# Recognizing a helical surface on an Escherichia coli lyase

A surface that mixes hydrocarbon with charged and polar groups poses a chemical problem: a partner must displace water from the oily patches without leaving polar atoms buried and unpaired. Here that surface belonged to an Escherichia coli lyase, possibly a single domain of it, and the partner was a 94-residue minibinder. All structures and binding outcomes below were computed, and none was measured.

Target sequence: MSNTYQKRKASKEYGLYNQCKKLNDDELFRLLDDHNSLKRISSARVLQLRGGQDAVRLVIEFCSDKNYIRRDIGAFILGQIKICKKCEDNVFNILNNMALNDKSACVRATAIESTAQRCKKNPIYSPKIVEQSQITAFDKSTNVRRATAFAISVINDKATIPLLINLLKDPNGDVRNLA

Starting binder: MSKYFESIEERIEFLEKEDESPEFKELVKVVRKFAKGAENFILLVLIKVIGPDKSPEERKKILKKIIEKIRELIKKGKGIKELIEFLEELVKEL

Modelled complex:
């Protein structure tokens, strides 16, 4: 079942990731603005692996930038970046605020998925995912509603079942047809 | 658009590998026949309605009940609205 195109793409992504691992954090941060999305994602994943207080601070600055592309990759990084325990609440709250309030549907969807990634590692946030989902399940954007469905699928809370059933009822099939 | 994280399709594929039961495999089969284009989201909803904390025997009973209902809906030419009505009643039982 192997696909030559998929193997070639995976090899290119692995090569870029290995090149990024040789870079210092300043160089990685410059690549977050590169026009090539594979370079942006590869550098982001290295930052996630390294973590560190300085890297987290700079990523948080990206999360409030005027440019939604920076906010989007910032939200992605915060979803999986290595951080200390005392920073967990602040990072989750930033992501939760972006999930509810960012003007870009793309950023709201990424932030929702990133809150779920934090919650997978630290289930104490599950009630906050339920609260968030009461709003985001009714978002005007199909992508936000789909991200919501993913986020509540990774938590074990019976309160999410009515939300999932309601998303199945979507009258124009936005969530159903795009799955 | 989840360009960074797994898709719903990938989530369902993982769950298919994790659950070896013949009832779950049959559920996937009947849902794919019932709901072309939306099958993965419907499967996600069904998995969550069943829930994680059922005994193997309870899970088997619930799966058989859902499979029988979906087969009935296919035979009668019914669709998602009737499935939703069934799920709303099923959740009251669980």
């Amino acid at each position: 079942m192997s696909n030559t195109y998929q193997k070639r793409k995976a090899s290119k992504e692995y090569g870029l990731y290995n090149q990024c691992k040789k870079l210092n954090d300043d160089e990685l941060f410059r690549l977050l603005d590169d026009h090539n999305s594979l370079k942006r994602i590869s550098s982001a994943r290295v930052l996630q692996l390294r973590g560190g207080q300085d890297a987290v601070r700079l990523v948080i600055e990206f999360c409030s930038d005027k440019n939604y592309i920076r906010r989007d990759i910032g939200a992605f990084i915060l979803g999986q970046i290595k951080i200390c325990k005392k920073c967990e609440d602040n990072v989750f709250n930033i992501l939760n605020n972006m999930a509810l309030n960012d003007k870009s549907a793309c950023v709201r969807a990424t932030a929702i998925e990133s809150t779920a990634q934090r919650c997978k590692k630290n289930p104490i946030y599950s009630p906050k995912i339920v609260e968030q989902s009461q709003i985001t399940a009714f978002d005007k954007s199909t992508n936000v509603r789909r991200a919501t469905a993913f986020a509540i699928s990774v938590i074990n809370d019976k309160a999410t079942i009515p939300l999932l059933i309601n998303l199945l009822k979507d009258p124009n099939g936005d969530v159903r047809n795009l799955a | 658009m989840s360009k960074y994280f797994e898709s719903i399709e990938e989530r369902i594929e993982f769950l298919e590998k994790e659950d070896e039961s013949p009832e779950f495999k049959e559920l996937v089969k009947v849902v794919r026949k019932f709901a072309k284009g939306a099958e993965n989201f419907i499967l996600l909803v069904l998995i969550k309605v069943i829930g994680p904390d059922k005994s193997p025997e309870e899970r088997k009973k619930i799966l058989k009940k859902i499979i029988e209902k979906i087969r009935e809906l296919i035979k009668k030419g019914k669709g998602i609205k009737e499935l939703i009505e069934f799920l709303e009643e099923l959740v009251k039982e669980l």

The binder initially laid its N-terminal loop against target F76 and its neighbors, and helices 3 and 5 around target L168. Each variant was compared with the parent sequence, the best design up to that point. Substitutions always refer to the binder.

## Variant 1

E9T/L44W left computed binding about level. In helix 3, W44 kept leucine's packing against target S153 and added a hydrogen bond to it, with no evident net benefit. Position 9, in helix 1, only grazed target A179 with either side chain. Neither substitution was kept.

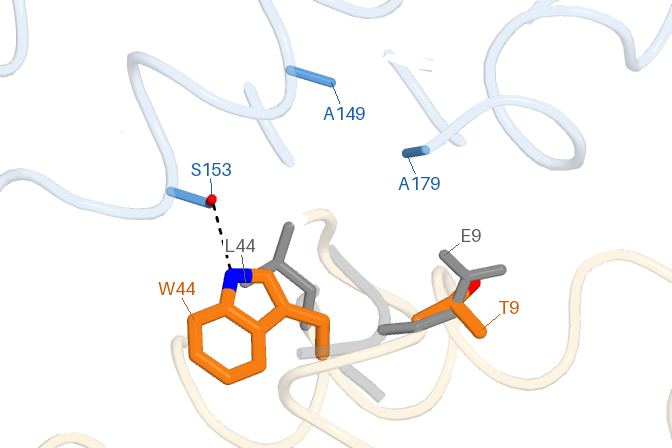
L44W and E9T near target A149, S153 and A179, with old side chains gray, new ones orange and target residues blue. These views use one predicted model apiece and draw its polar contacts as dashes; a bond that most other predictions lack is treated as absent in the text.

## Variant 2

Y4S/F41N/E88F came out far behind in the prediction, and the model could not place the binder reliably. Binder Y4 had rested on target I41, I73 and F76 and hydrogen-bonded to D72. Binder F41 had covered target L164, L167 and L168, while binder E88 paired with target K169. Removing two aromatic rings and a salt bridge together probably left too little anchorage.

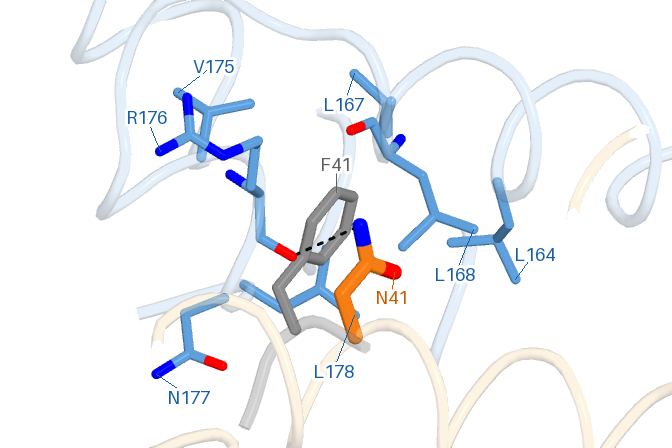
F41N beside target L164, L167, L168 and V175.

## Variant 3

With F5Y/I8F, computed binding went up. Y5 retained the loop's ring packing and added hydrogen bonds to target S114 and the F76 backbone. In helix 1, where isoleucine had made no lasting contact, F8 reached target R146, A149 and F150, plausibly shielding more nonpolar surface. Either substitution could have helped, and both entered the parent sequence.

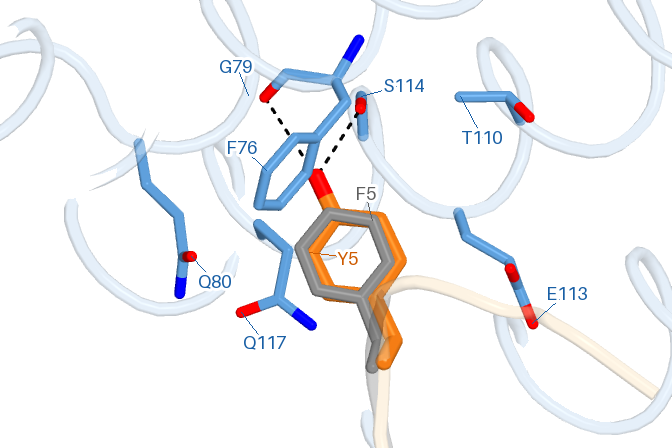
F5Y among target F76, Q80, E113, S114 and Q117.

## Variant 4

V45T/K48E was far less likely to bind, by the model. In helix 3, V45 had packed against target L164 and L168, and K48 had hydrogen-bonded to the target I155 backbone. Both positions disengaged and the binder shifted. Threonine's hydroxyl probably suited the leucines poorly, and glutamate cannot replace lysine as a hydrogen-bond donor.

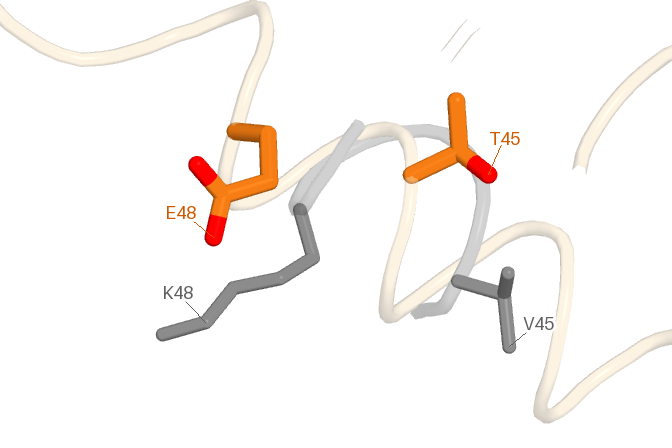
K48E and V45T, with the old binder laid onto the new pose and no target residue close enough to draw.

## Variant 5

Y5N/I42L came out behind in the prediction. Binder L42 packed more closely against target L168, but N5 gave up tyrosine's contacts and merely brushed target R45. The binder moved, and its Y4 lost hydrogen bonds to target R45 and D72. The ring at position 5 may therefore have held its neighbor in register.

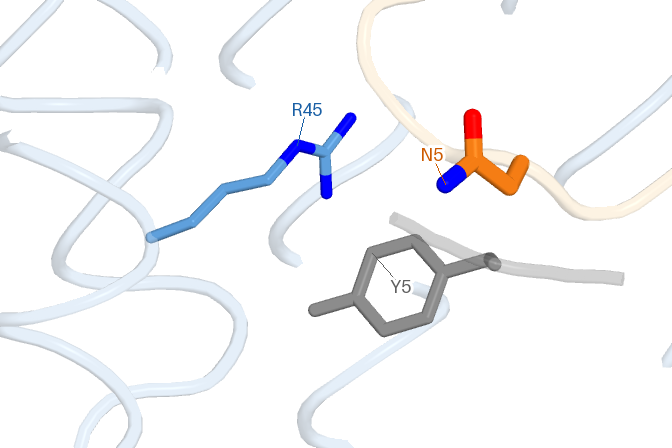
Y5N near target R45, with the old binder laid onto the new pose.

## Variant 6

Computed binding went down with Y5F/E6L/I42T. Binder F5 still packed against target F76 but lacked tyrosine's hydrogen bonds. In the same loop, L6 made weaker contact with target F150 than glutamate had, while position 42 stayed marginal to the interface. The loss could not be assigned to any one substitution.

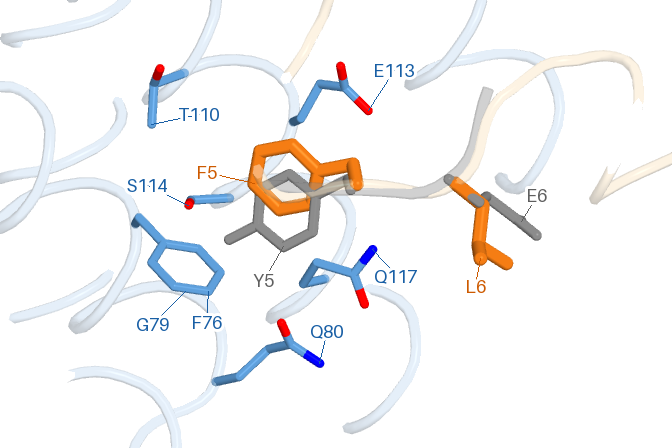
Y5F and E6L, with target F76, Q80, E113 and Q117.

## Variant 7

E9R/F41L was more likely to bind, by the model. Binder R9 packed against target A179 and formed a backbone-to-backbone hydrogen bond with it, where glutamate had no stable contact. Binder L41 kept target L167 and L168, gave up A149, L164 and V175, and reached L178, as did binder F8. The smaller side chain may have let the target's terminal segment settle closer. Both substitutions were carried forward.

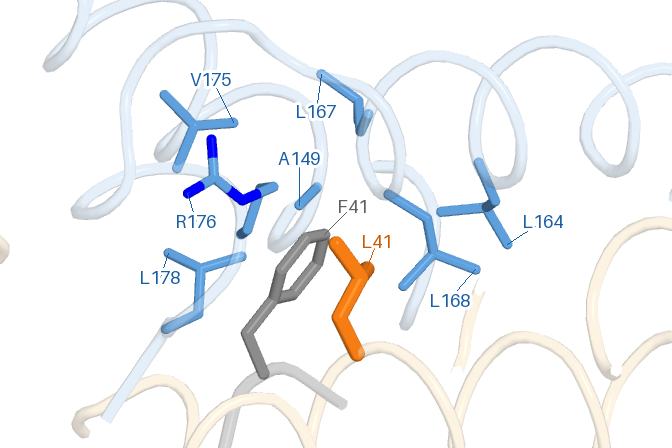
F41L among target A149, L164, L167, L168 and L178.

## Variant 8

M1K/R11L/I42F fell far behind in the prediction. In helix 1, R11 had packed against target F150 and V154 and hydrogen-bonded to S153, and leucine kept almost none of this. Binder K1 approached target K9, a like charge, while F42 simply maintained contact with target L168. Arginine's reach and donor groups were plausibly missed, despite its own proximity to positive target K120.

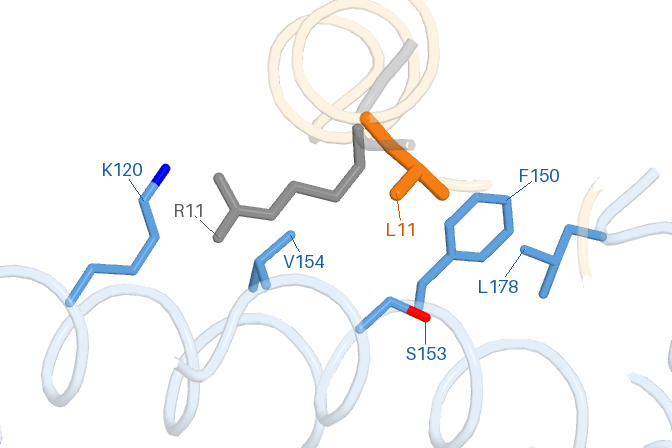
R11L beside target K120, F150, S153 and V154.

## Variant 9

Y5F/V45I/P52A came out ahead in the prediction and became the parent sequence. F5 preserved the ring packing, suggesting that the hydroxyl was dispensable. The larger binder I45 added target I165 to its contacts with L164 and L168, a natural match for that aliphatic patch. Loop residue A52 drew back from target N156, and binder D53 gained a salt bridge to target K158. The individual contributions remained unresolved.

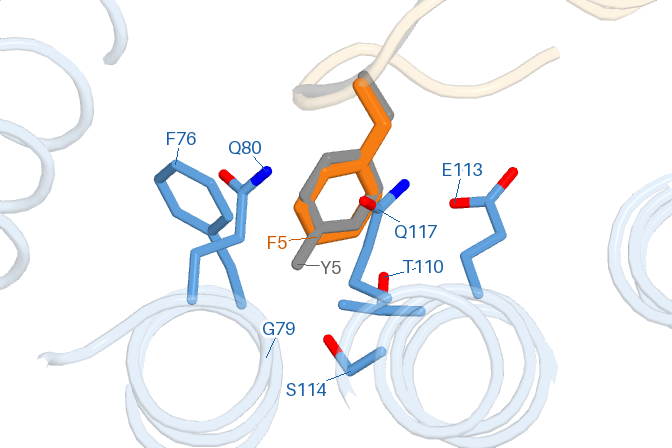
Y5F among target F76, Q80, S114 and Q117.

## Variant 10

F5Y/I45M/K48T sent computed binding sharply down. Y5 recovered its hydrogen bonds, but M45 lost target L164 and I165. The short T48 could not reproduce lysine's bonds to the target I152 and I155 backbones. Since tyrosine had been tolerated earlier, the helix 3 substitutions were the likelier cause.

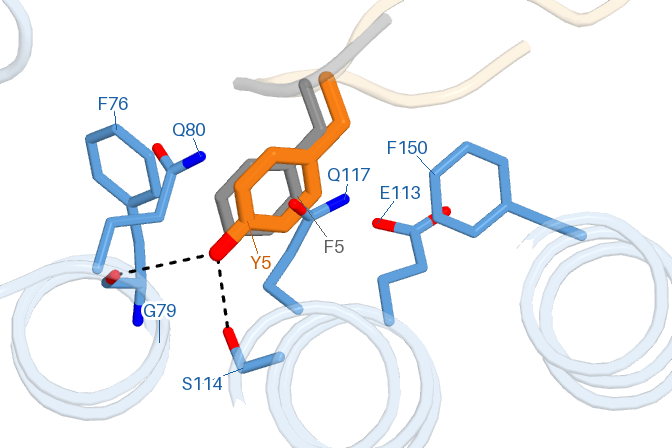
F5Y with target F76, S114, Q117 and F150.

## Variant 11

A38W/E88Y was much less likely to bind, by the model. Loop residue W38 packed against target R176 but lacked alanine's backbone hydrogen bond to N177, and binder R9 lost target A179. In helix 5, Y88 still touched target I165 but forfeited the salt bridge to K169. Added bulk apparently failed to repay these polar pairings.

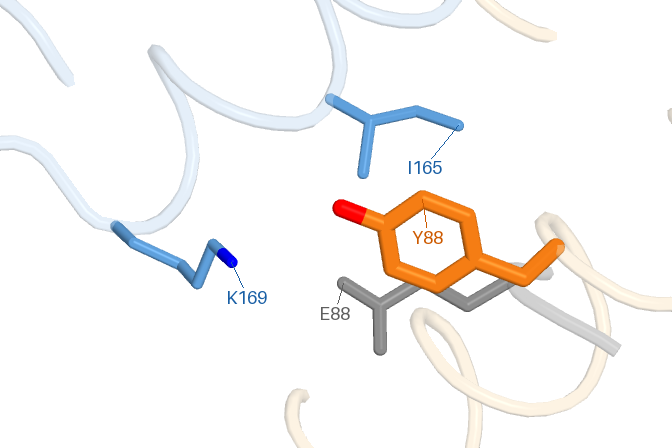
E88Y beside target I165 and K169.

## Variant 12

F5I/K48E/E88D came out well behind in the prediction. Binder I5 made no lasting contact where the ring had packed, and E48 lost lysine's bonds to the target backbone. D88 kept its charge but no longer paired with target K169, suggesting that reach mattered too.

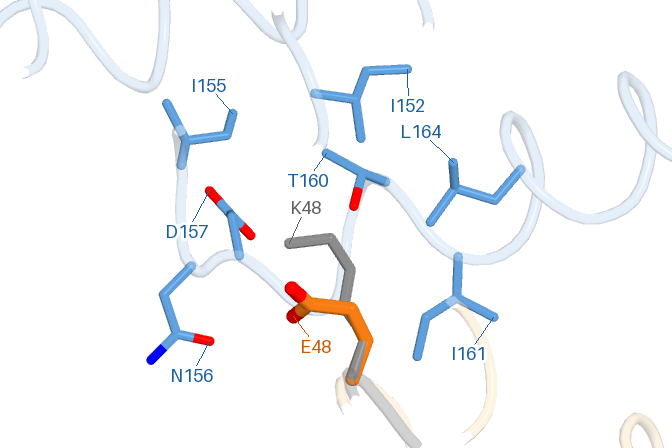
K48E near target I152, I155, I161 and L164.

## Variant 13

Computed binding dropped steeply with S2K/Y4M/K48N, and the binder shifted. Its K2 lost serine's hydrogen bond to target E113, and M4 left tyrosine's site around target D72 and F76 for R146 and F150. Binder N48 bonded to the target D157 backbone instead of I152 and I155. The new contacts apparently compensated poorly for the old.

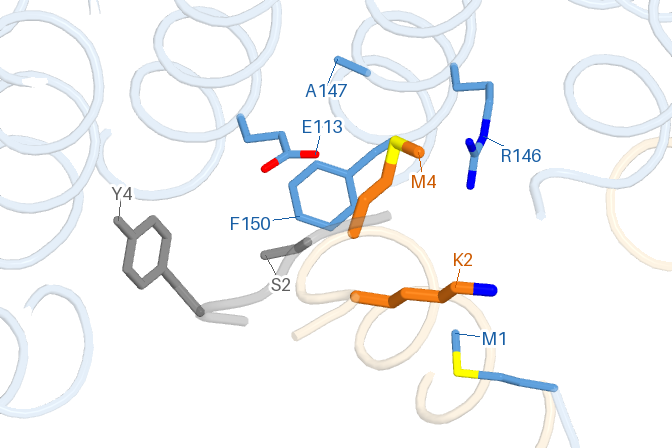
Y4M and S2K near target E113, R146 and F150, with the old binder laid onto the new pose.

## Variant 14

E6S/V91I was far less likely to bind, by the model. Binder E6 had hydrogen-bonded to target Q117, paired with K120 and packed against F150, whereas serine only skimmed F150. In helix 5, I91 loosened contact with target I161 despite being larger. Losing glutamate's length and charge was a plausible cause, though not an isolated one.

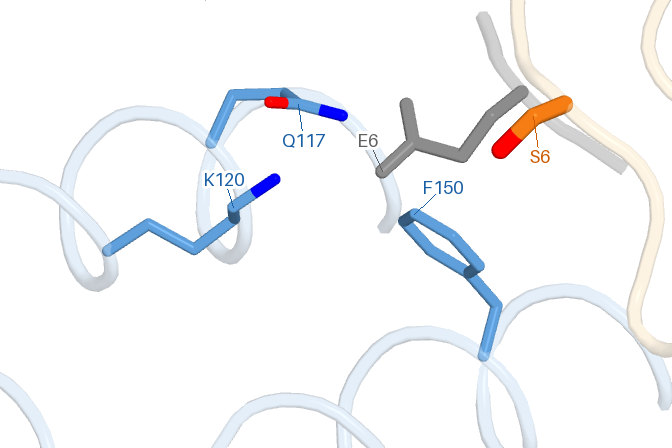
E6S beside target Q117, K120 and F150.

## Variant 15

M1S/R9E came out behind in the prediction. Binder S1 largely lost methionine's packing against target R146. Binder E9 still touched target A179, but the backbone hydrogen bond disappeared. A side chain could affect that bond only indirectly, perhaps through repulsion from the chain-end carboxylate of A179.

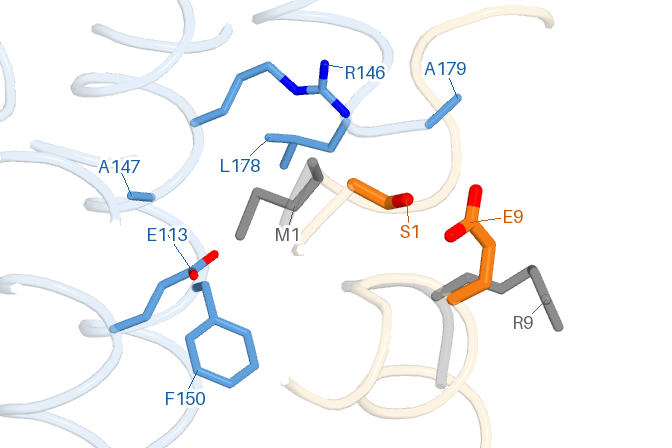
M1S and R9E with target R146, L178 and A179.

## Variant 16

With I42Q/V49H, computed binding went down markedly. Both helix 3 positions gained contacts: Q42 reached target A149, and H49 hydrogen-bonded to target T160 and the I155 backbone. However, the binder shifted, and its R9 lost target A179. These polar replacements may have been accommodated only at the expense of the wider fit.

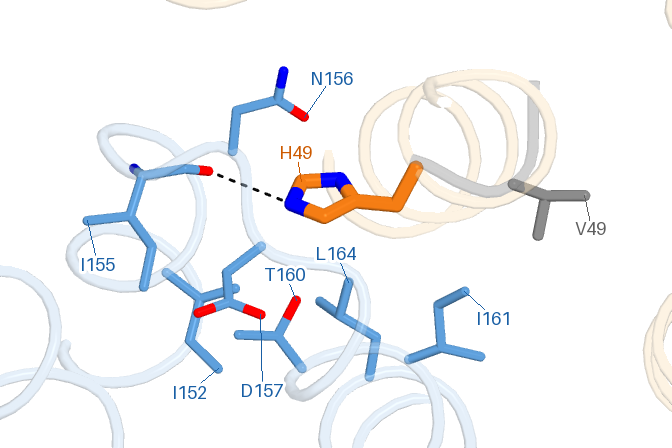
V49H among target I155, N156, T160 and I161.

## Variant 17

E6T/S7M/K48H finished far behind in the prediction. Loop residue M7 gained packing against target F150, but T6 abandoned target Q117 and K120. Binder H48 touched target I161 and L164 without lysine's backbone bonds, and the pose moved. Packing again seemed a poor exchange for polar anchors.

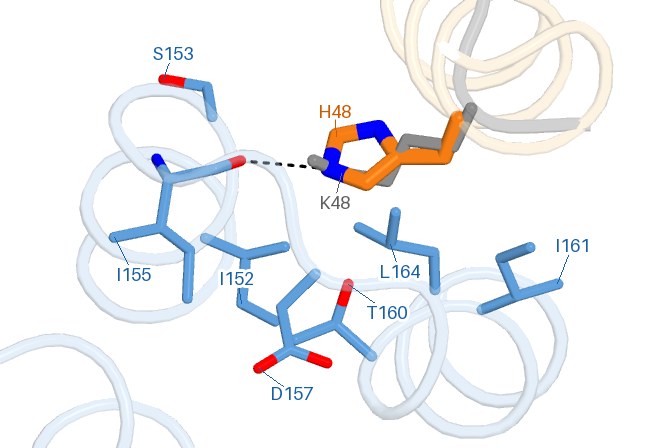
K48H near target I155, I161 and L164, with the old binder laid onto the new pose.

## Variant 18

N40L/L41F was much less likely to bind, by the model, and docked differently. In helix 3, L40 lost asparagine's hydrogen bond to the target L178 backbone, while F41 left target L167 and L168 for F150. Phenylalanine had fitted there in earlier designs, so the missing amide or the altered surroundings may have been responsible.

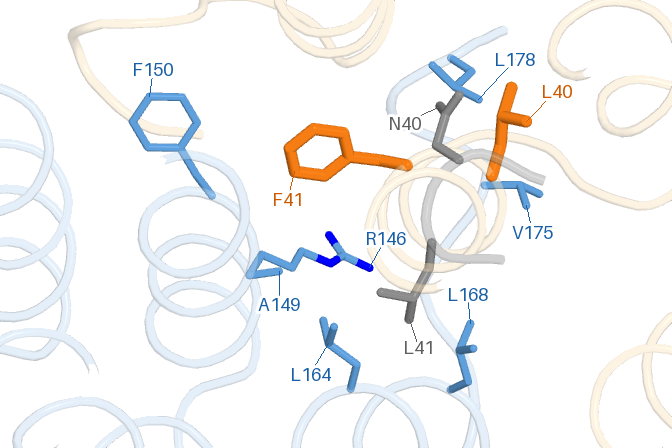
L41F and N40L with target F150, L168 and L178.

## The resulting design

Variant 9 was the best overall, carrying I8F/E9R/F41L/V45I/P52A relative to the start. It came out far ahead of the starting binder in the prediction, with a confidently modelled interface.

Final binder: MSKYFESFRERIEFLEKEDESPEFKELVKVVRKFAKGAENLILLILIKVIGADKSPEERKKILKKIIEKIRELIKKGKGIKELIEFLEELVKEL

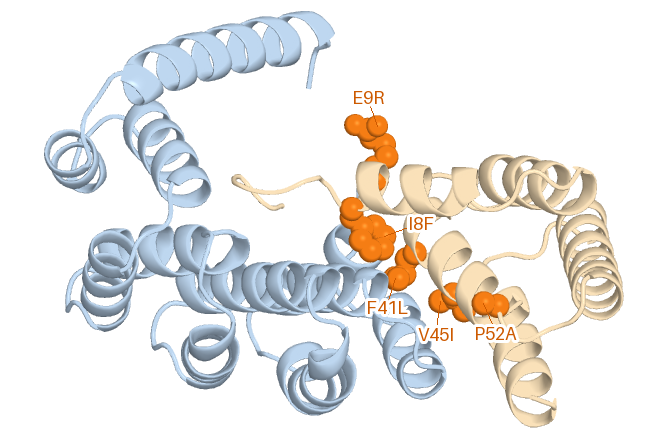
The final complex, with the target pale blue, the binder pale orange and side chains that differ from the start as orange spheres.

## What the target wanted

Because substitutions came in groups, these preferences remain inferences. The predictions favored aromatic rings at binder positions 4 and 5 around target F76, with either phenylalanine or tyrosine at 5, and at position 8 against target A149 and F150. They favored aliphatic L41 and I45 on the target patch spanning L164 to L168.

Around these nonpolar contacts, the predictions favored polar side chains with suitable reach: binder E6 for target Q117 and K120, binder R11 for target S153, binder K48 for the target I152 and I155 backbones, and binder E88 for target K169. Binder R9, A38 and N40 held the target's terminal segment through its backbone.

The changes to avoid, by the model, were removing the loop's rings, shortening or neutralizing the charged anchors, and placing polar groups on the aliphatic patch. Every variant that replaced K48 fell far behind, and added contacts did not rescue predicted binding when they displaced the established pose.